# Reading the interface of a minibinder for YfcL

The starting design is a 78-residue minibinder that lays two helices against the YfcL protein of *Pseudidiomarina*. All structures and binding effects here are computed estimates that still need confirmation by experiment.

Target sequence: MQELEQVFDQAVVDGDDDELFASGYLRGHFDLVVAQLELQDQRAAAAVLPAVQASLDANKHELAPADQQHIADLMAKLARV

Starting binder: NNAEEGDSPEVVIAKLRKLRRFAKLVAKMAARNIRILKKIRKRMGPGSPRFRFFARHVTDELKEIAKLLEQKKEKAAN

Predicted structure:
Amino acid sequence: MQELEQVFDQAVVDGDDDELFASGYLRGHFDLVVAQLELQDQRAAAAVLPAVQASLDANKHELAPADQQHIADLMAKLARV
Amino acid sequence: NNAEEGDSPEVVIAKLRKLRRFAKLVAKMAARNIRILKKIRKRMGPGSPRFRFFARHVTDELKEIAKLLEQKKEKAAN
Repeated sequence: MQELEQVFDQAVVDGDDDELFASGYLRGHFDLVVAQLELQDQRAAAAVLPAVQASLDANKHELAPADQQHIADLMAKLARV
Repeated sequence: NNAEEGDSPEVVIAKLRKLRRFAKLVAKMAARNIRILKKIRKRMGPGSPRFRFFARHVTDELKEIAKLLEQKKEKAAN
């Protein structure tokens, strides 16, 4: 989990405007998913990213295609951690 | 009293630890949203479409956080 935090923090510190926006949006989905899993007493870290992807898939139409790609790129980074 | 009838002291402590962990999580969410919102405002401007979209998104997330806290309160009472 702390390694995932670093990926988000790096995008905020070093990212351009596109990366900053994408990280903020994805962070919101990530945090809400983690909170929901905690409410259900789910402790498996492996459940987090699949649930985040599902949340993104349900909502990504509200974003321009370029921002969808930026978010997908960030998700790939999180998956390699 | 929000503990179930007959809960042992150990069960009550476990429930309080879960509530504390959840509260810490929500506090971290709020702090991160404030930091990012301020940075987007500074770099992109308060009138920019991205700032306005993100500010609305944070507002919606605050509503969701309030719902989660209310659900957690009800769970602790049961």

Residues belong to the binder unless labelled as the target's. Along helix 1, F22 rests on target A35 and E38, R32 forms salt bridges with target E5 and D31, and I36 meets target V12 and G24. Helix 2 runs back alongside it: R50 pairs with target D18 and D67, F53 sits among target F21, Y25, E62 and L63, and E61 lies over target G28.

Each variant is made from the best design so far, the incumbent, and compared with it.

## 1. F22W + R50L + E61T + L68I

With these four mutations, the binder ends up with far worse predicted binding. No reliable pose emerges, so the new contacts are unknown. Leucine cannot reproduce the salt bridges from R50 to target D18 and D67, but any of the mutations could contribute.

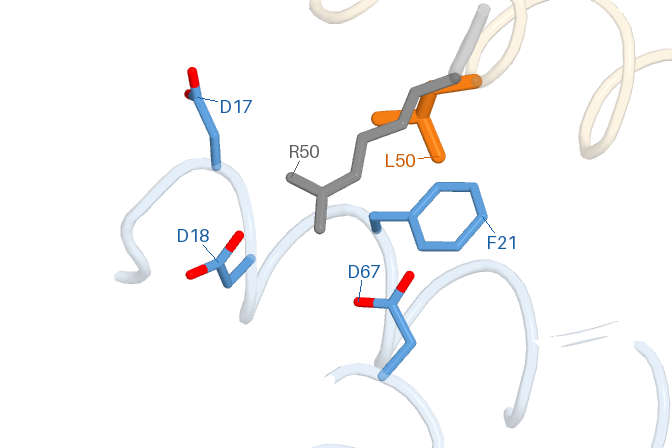
R50L laid onto the earlier pose, with the old side chain gray, the new one orange, and target D17, D18, F21 and D67 blue. Only one of the repeated predictions is pictured each time, with dashes for its possible hydrogen bonds; the discussion ignores those that don't recur across predictions.

## 2. R50S + F53I

R50S + F53I makes predicted binding much weaker. Both original side chains lean on target F21, and the variant cannot be placed with confidence. Removing a charge and an aromatic ring together may leave this end poorly anchored.

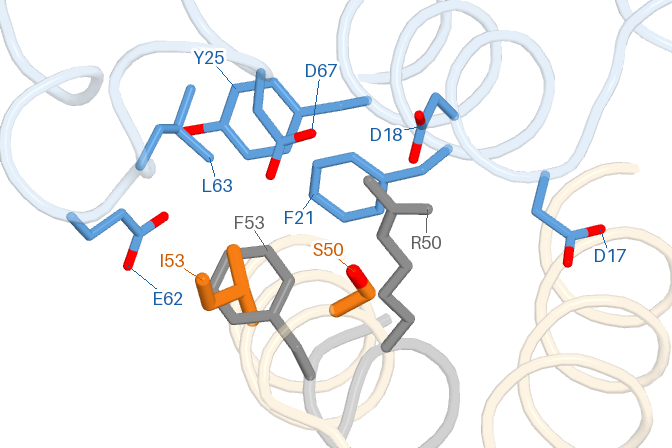
R50S and F53I near target D17, D18, F21, Y25, E62, L63 and D67.

## 3. F22I + R32P

One would expect F22I + R32P to bind more weakly than the incumbent. I22 keeps target E38 and trades target A35 for L39. P32 loses the arginine's salt bridges and only grazes target R27. Proline also lacks a backbone hydrogen-bond donor, so it may strain helix 1.

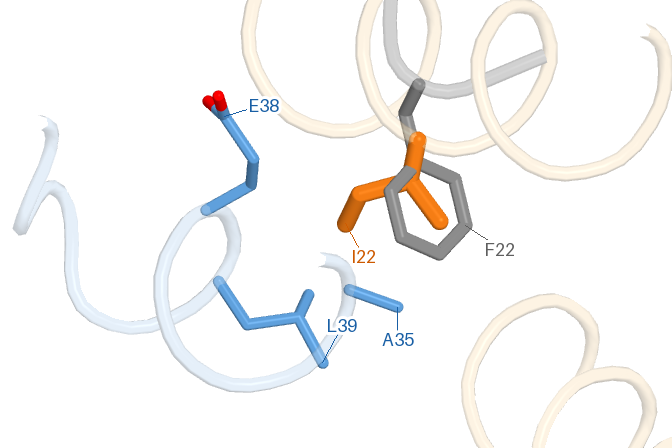
F22I beside target A35, E38 and L39.

## 4. K18T + E61D

K18T + E61D leaves predicted binding about level with the incumbent. T18 gives up the salt bridge to target D41, and the shorter D61 scarcely reaches target G28 and L32. Neither original contact appears essential. The starting design stays.

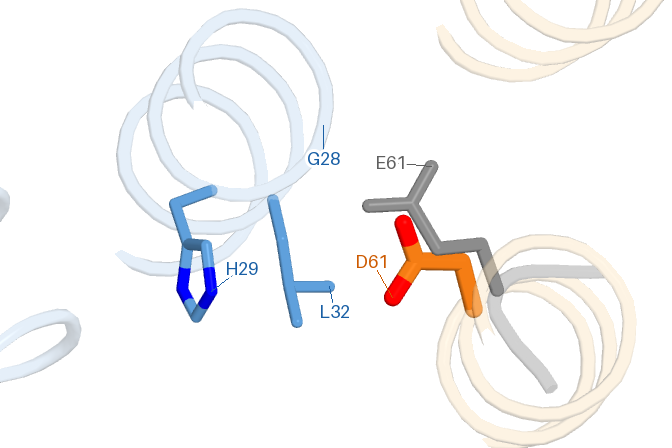
E61D with target G28, H29 and L32.

## 5. I65L + K72A

Upon I65L + K72A, the complex is predicted to form far more readily. I65 has no stable contact, whereas L65 settles against target L32. Leucine branches farther from the backbone and suits helices better, which may improve the fit. A72 largely releases target L39, and elsewhere M29 gains target V34 and F54 gains target F21. The mutations' separate contributions are unknown, and both carry forward.

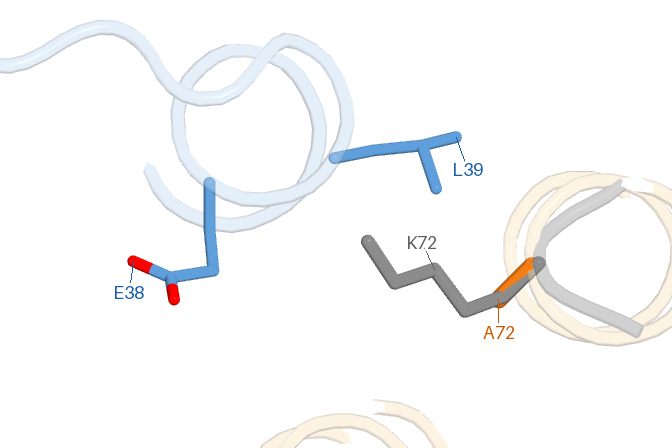
K72A next to target E38 and L39.

## 6. F22K + L65I

As for F22K + L65I, the binder is expected to bind far worse. K22 retains target E38 and L39 but loses target A35, putting a charge where a ring covered nonpolar surface. I65 still touches target L32, so the contacts do not reveal what reversing L65 costs.

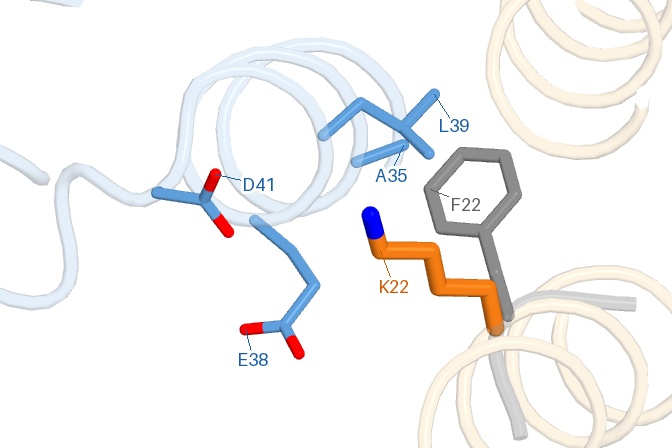
F22K with target A35, E38, L39 and D41.

## 7. R50M + F53L

R50M + F53L makes little difference to computed binding. Yet the binder adopts another pose, in which neither new residue holds a target contact. The lost contacts do not explain the tie, which says little about these side chains in the original pose. The incumbent stays.

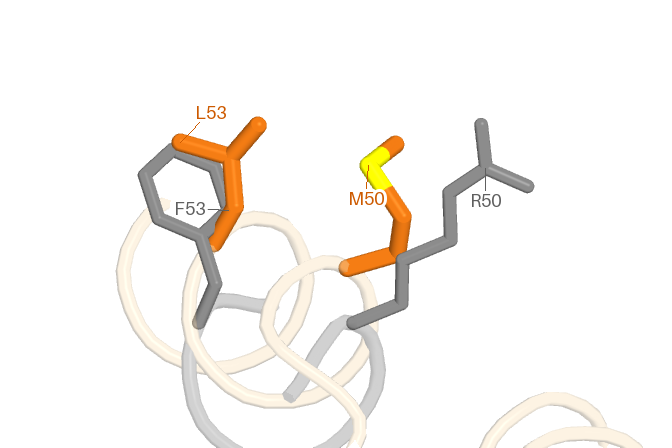
R50M and F53L, with the old binder laid onto the new pose and no target residue near enough to draw.

## 8. M44Y + R50Q + F53Y + E64H

This variant is expected to bind much more weakly than the incumbent. Q50 loses the salt bridges to target D18 and D67, and Y53 only brushes target F21 and E62. Y44 exchanges packing for a hydrogen bond to the backbone of target D17, while H64 stays on target L32. The pose shifts and K39 and R43 lose their hydrogen bonds to the target backbone, suggesting that this whole end loosens.

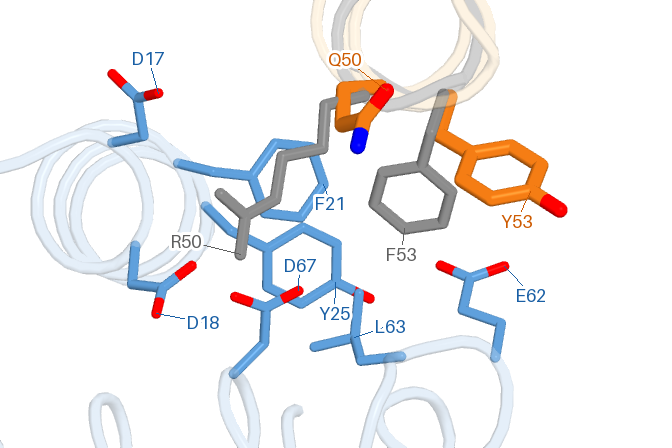
R50Q and F53Y near target D17, D18, F21, Y25, E62, L63 and D67.

## 9. F22W + N33D + F54V + L68F

These mutations send predicted binding sharply down against the incumbent. W22 and V54 keep their predecessors' partners, and W22 adds a hydrogen bond to the backbone of target A35, a residue F68 no longer reaches. D33 puts a negative charge beside target D31, whose salt bridge with R32 disappears. Repulsion is a plausible cause, though it is not isolated.

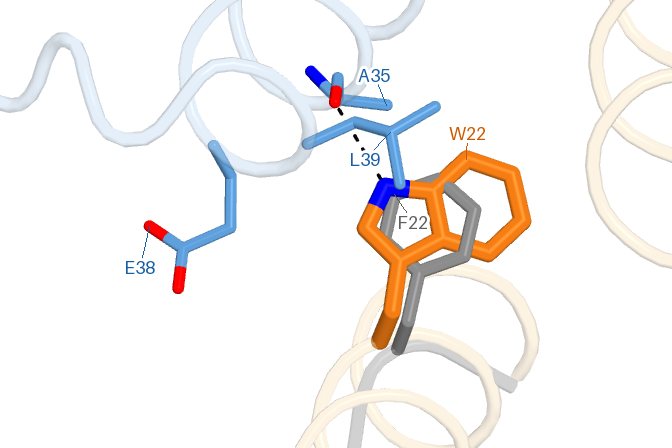
F22W beside target A35, E38 and L39.

## 10. R32D + F53W + E61D + L68V

Upon these mutations, the modelled complex forms far less readily. D32 pairs with target R27 in place of target D31, and W53 keeps the neighbours of F53. The shorter D61 and V68 lose target L32 and Q36, respectively. A new salt bridge apparently cannot make up for the combined changes.

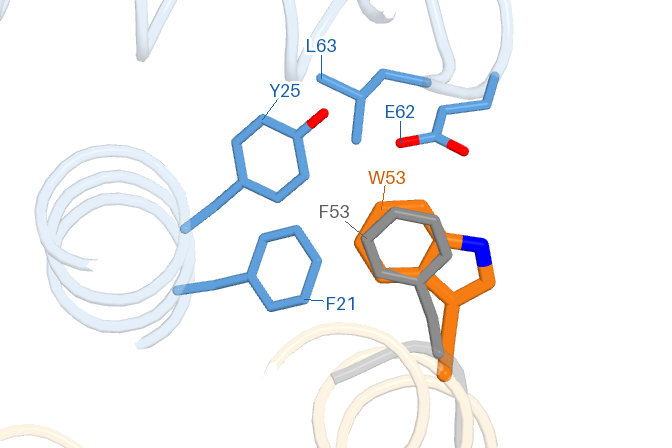
F53W among target F21, Y25, E62 and L63.

## 11. N33Q + D60K

As for N33Q + D60K, the binder ends up with better predicted binding. N33 hardly reaches target G28 and D31, but the longer Q33 hydrogen-bonds to the backbone of target G24 and rests against target R27. K60 only skims target N59, although replacing a noncontacting aspartate with lysine may suit this acidic target. Both mutations join the incumbent.

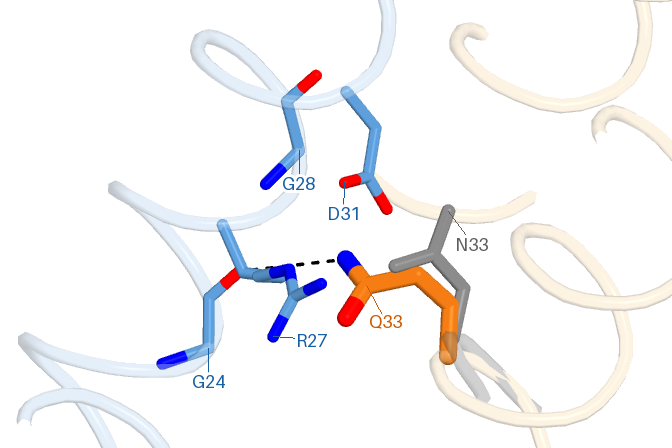
N33Q with target G24, R27, G28 and D31.

## 12. E4N + E5P + F53N + E61F

This combination makes predicted binding stronger. E61 holds a negative charge near target D31, whereas F61 spreads over target G28, D31 and L32. Glycine leaves room on a helix surface, so the ring plausibly fills space while relieving repulsion. N53 keeps target F21 and L63 but gives up target Y25 and E62. Loop positions 4 and 5 make no lasting contact before or after. All four mutations carry forward.

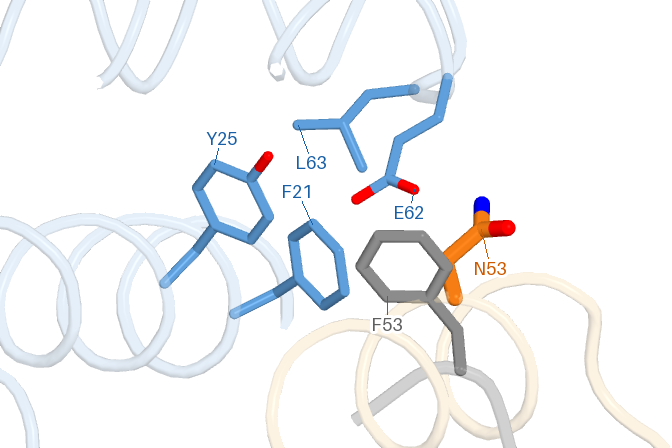
F53N among target F21, Y25, E62 and L63.

## 13. I36E + F54L

One would expect I36E + F54L to bind more weakly than the incumbent. I36 covers target V12 and G24, and F54 covers target F21, G24 and Y25. The variant sits differently, with neither replacement in steady contact. The cost of burying a carboxylate and the loss of the ring may both disfavor the original pose.

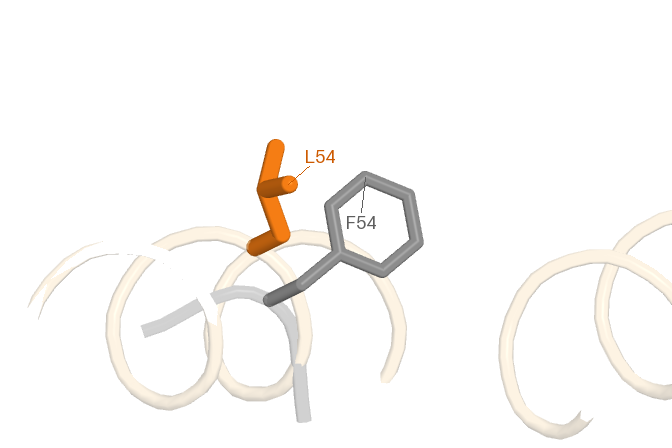
F54L, with the old binder laid onto the new pose and no target residue near enough to draw.

## 14. M44I + N53E + L68A + A72K

With these mutations on the binder, predicted binding is down against the incumbent. I44 loses target L20, and E53 brings a like charge near target D67. A68 withdraws from target A35 and Q36, while K72 regains target L39. Repulsion and reduced packing are both reasonable explanations.

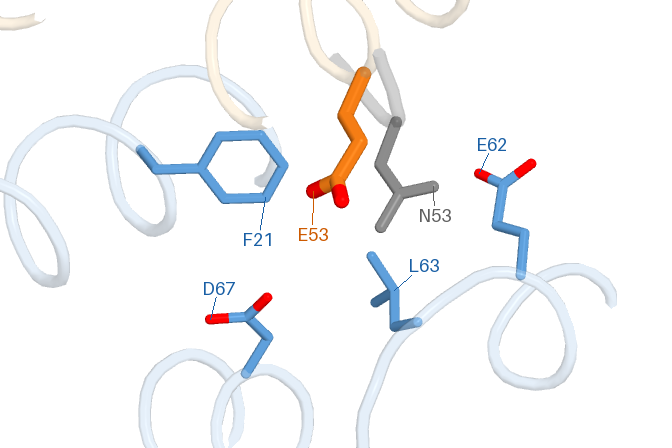
N53E near target F21, E62, L63 and D67.

## 15. M44I + N53A

Upon M44I + N53A, the complex is predicted to form about as readily as before. I44 again loses target L20, and A53 makes only glancing contact with target F21 and L63. This suggests that M44I is not the main problem in variant 14, and that position 53 needs little bulk here. The incumbent stays.

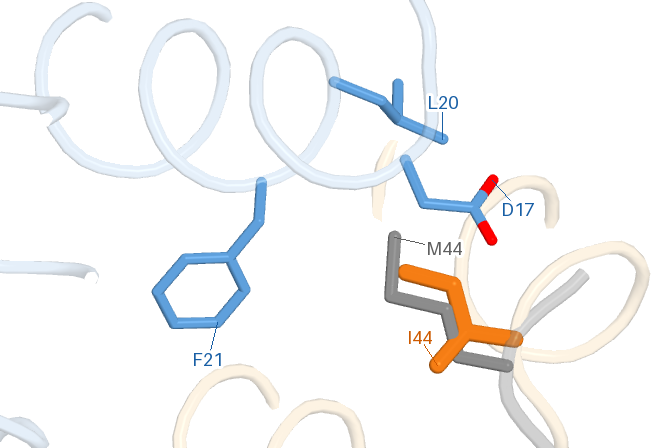
M44I beside target D17, L20 and F21.

## 16. L25M + H57N

As for L25M + H57N, the binder is expected to bind about as well as before. M25 adds target A35 to its contact with target E38. N57 trades packing against target Y25 and G28 for a hydrogen bond to target E62. Gains and losses may cancel, and neither mutation is kept.

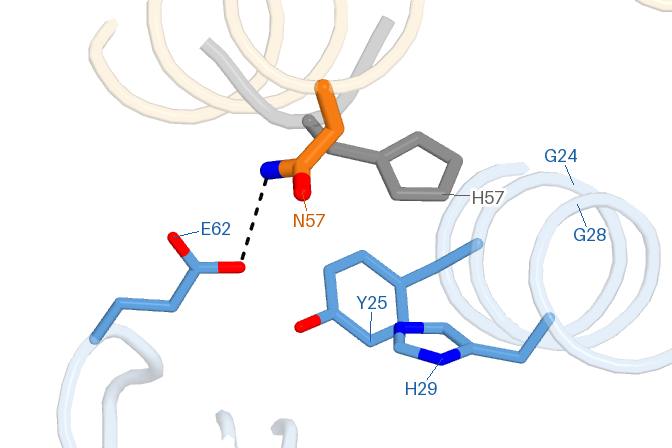
H57N with target G24, Y25, G28, H29 and E62.

## What the target wants

The best design is variant 12, predicted to bind far better than the start and modelled with a confident interface. It carries E4N + E5P + N33Q + F53N + D60K + E61F + I65L + K72A.

Final binder: NNANPGDSPEVVIAKLRKLRRFAKLVAKMAARQIRILKKIRKRMGPGSPRFRNFARHVTKFLKELAKLLEQAKEKAAN

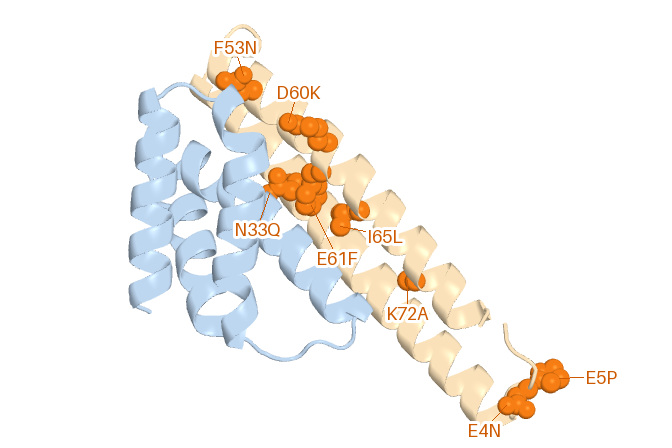
The final complex, with the target pale blue, the binder pale orange and side chains that differ from the start as orange spheres.

The predictions favor a hydrophobic strip along the target: I36, I40 and F54 around target L20 to Y25, F61 and L65 around target G28 to L32, and F22 and L68 around target A35 to L39. They also favor polar groups that reach the target backbone, as Q33, K39 and R43 do, and positive charges facing its acids. R32 pairs with target D31, R43 with target D17, R50 with target D18 and D67, and R56 and K60 with target E62.

Positions 18, 25, 44, 53 and 57 tolerate some substitutions. Because mutations come in groups, preferences at single positions remain inferences. With that caution, the predictions argue against acidic side chains at 33, 36 and 53, proline within helix 1, and replacing F22, R32 or L68, and they favor keeping R50 to hold this pose.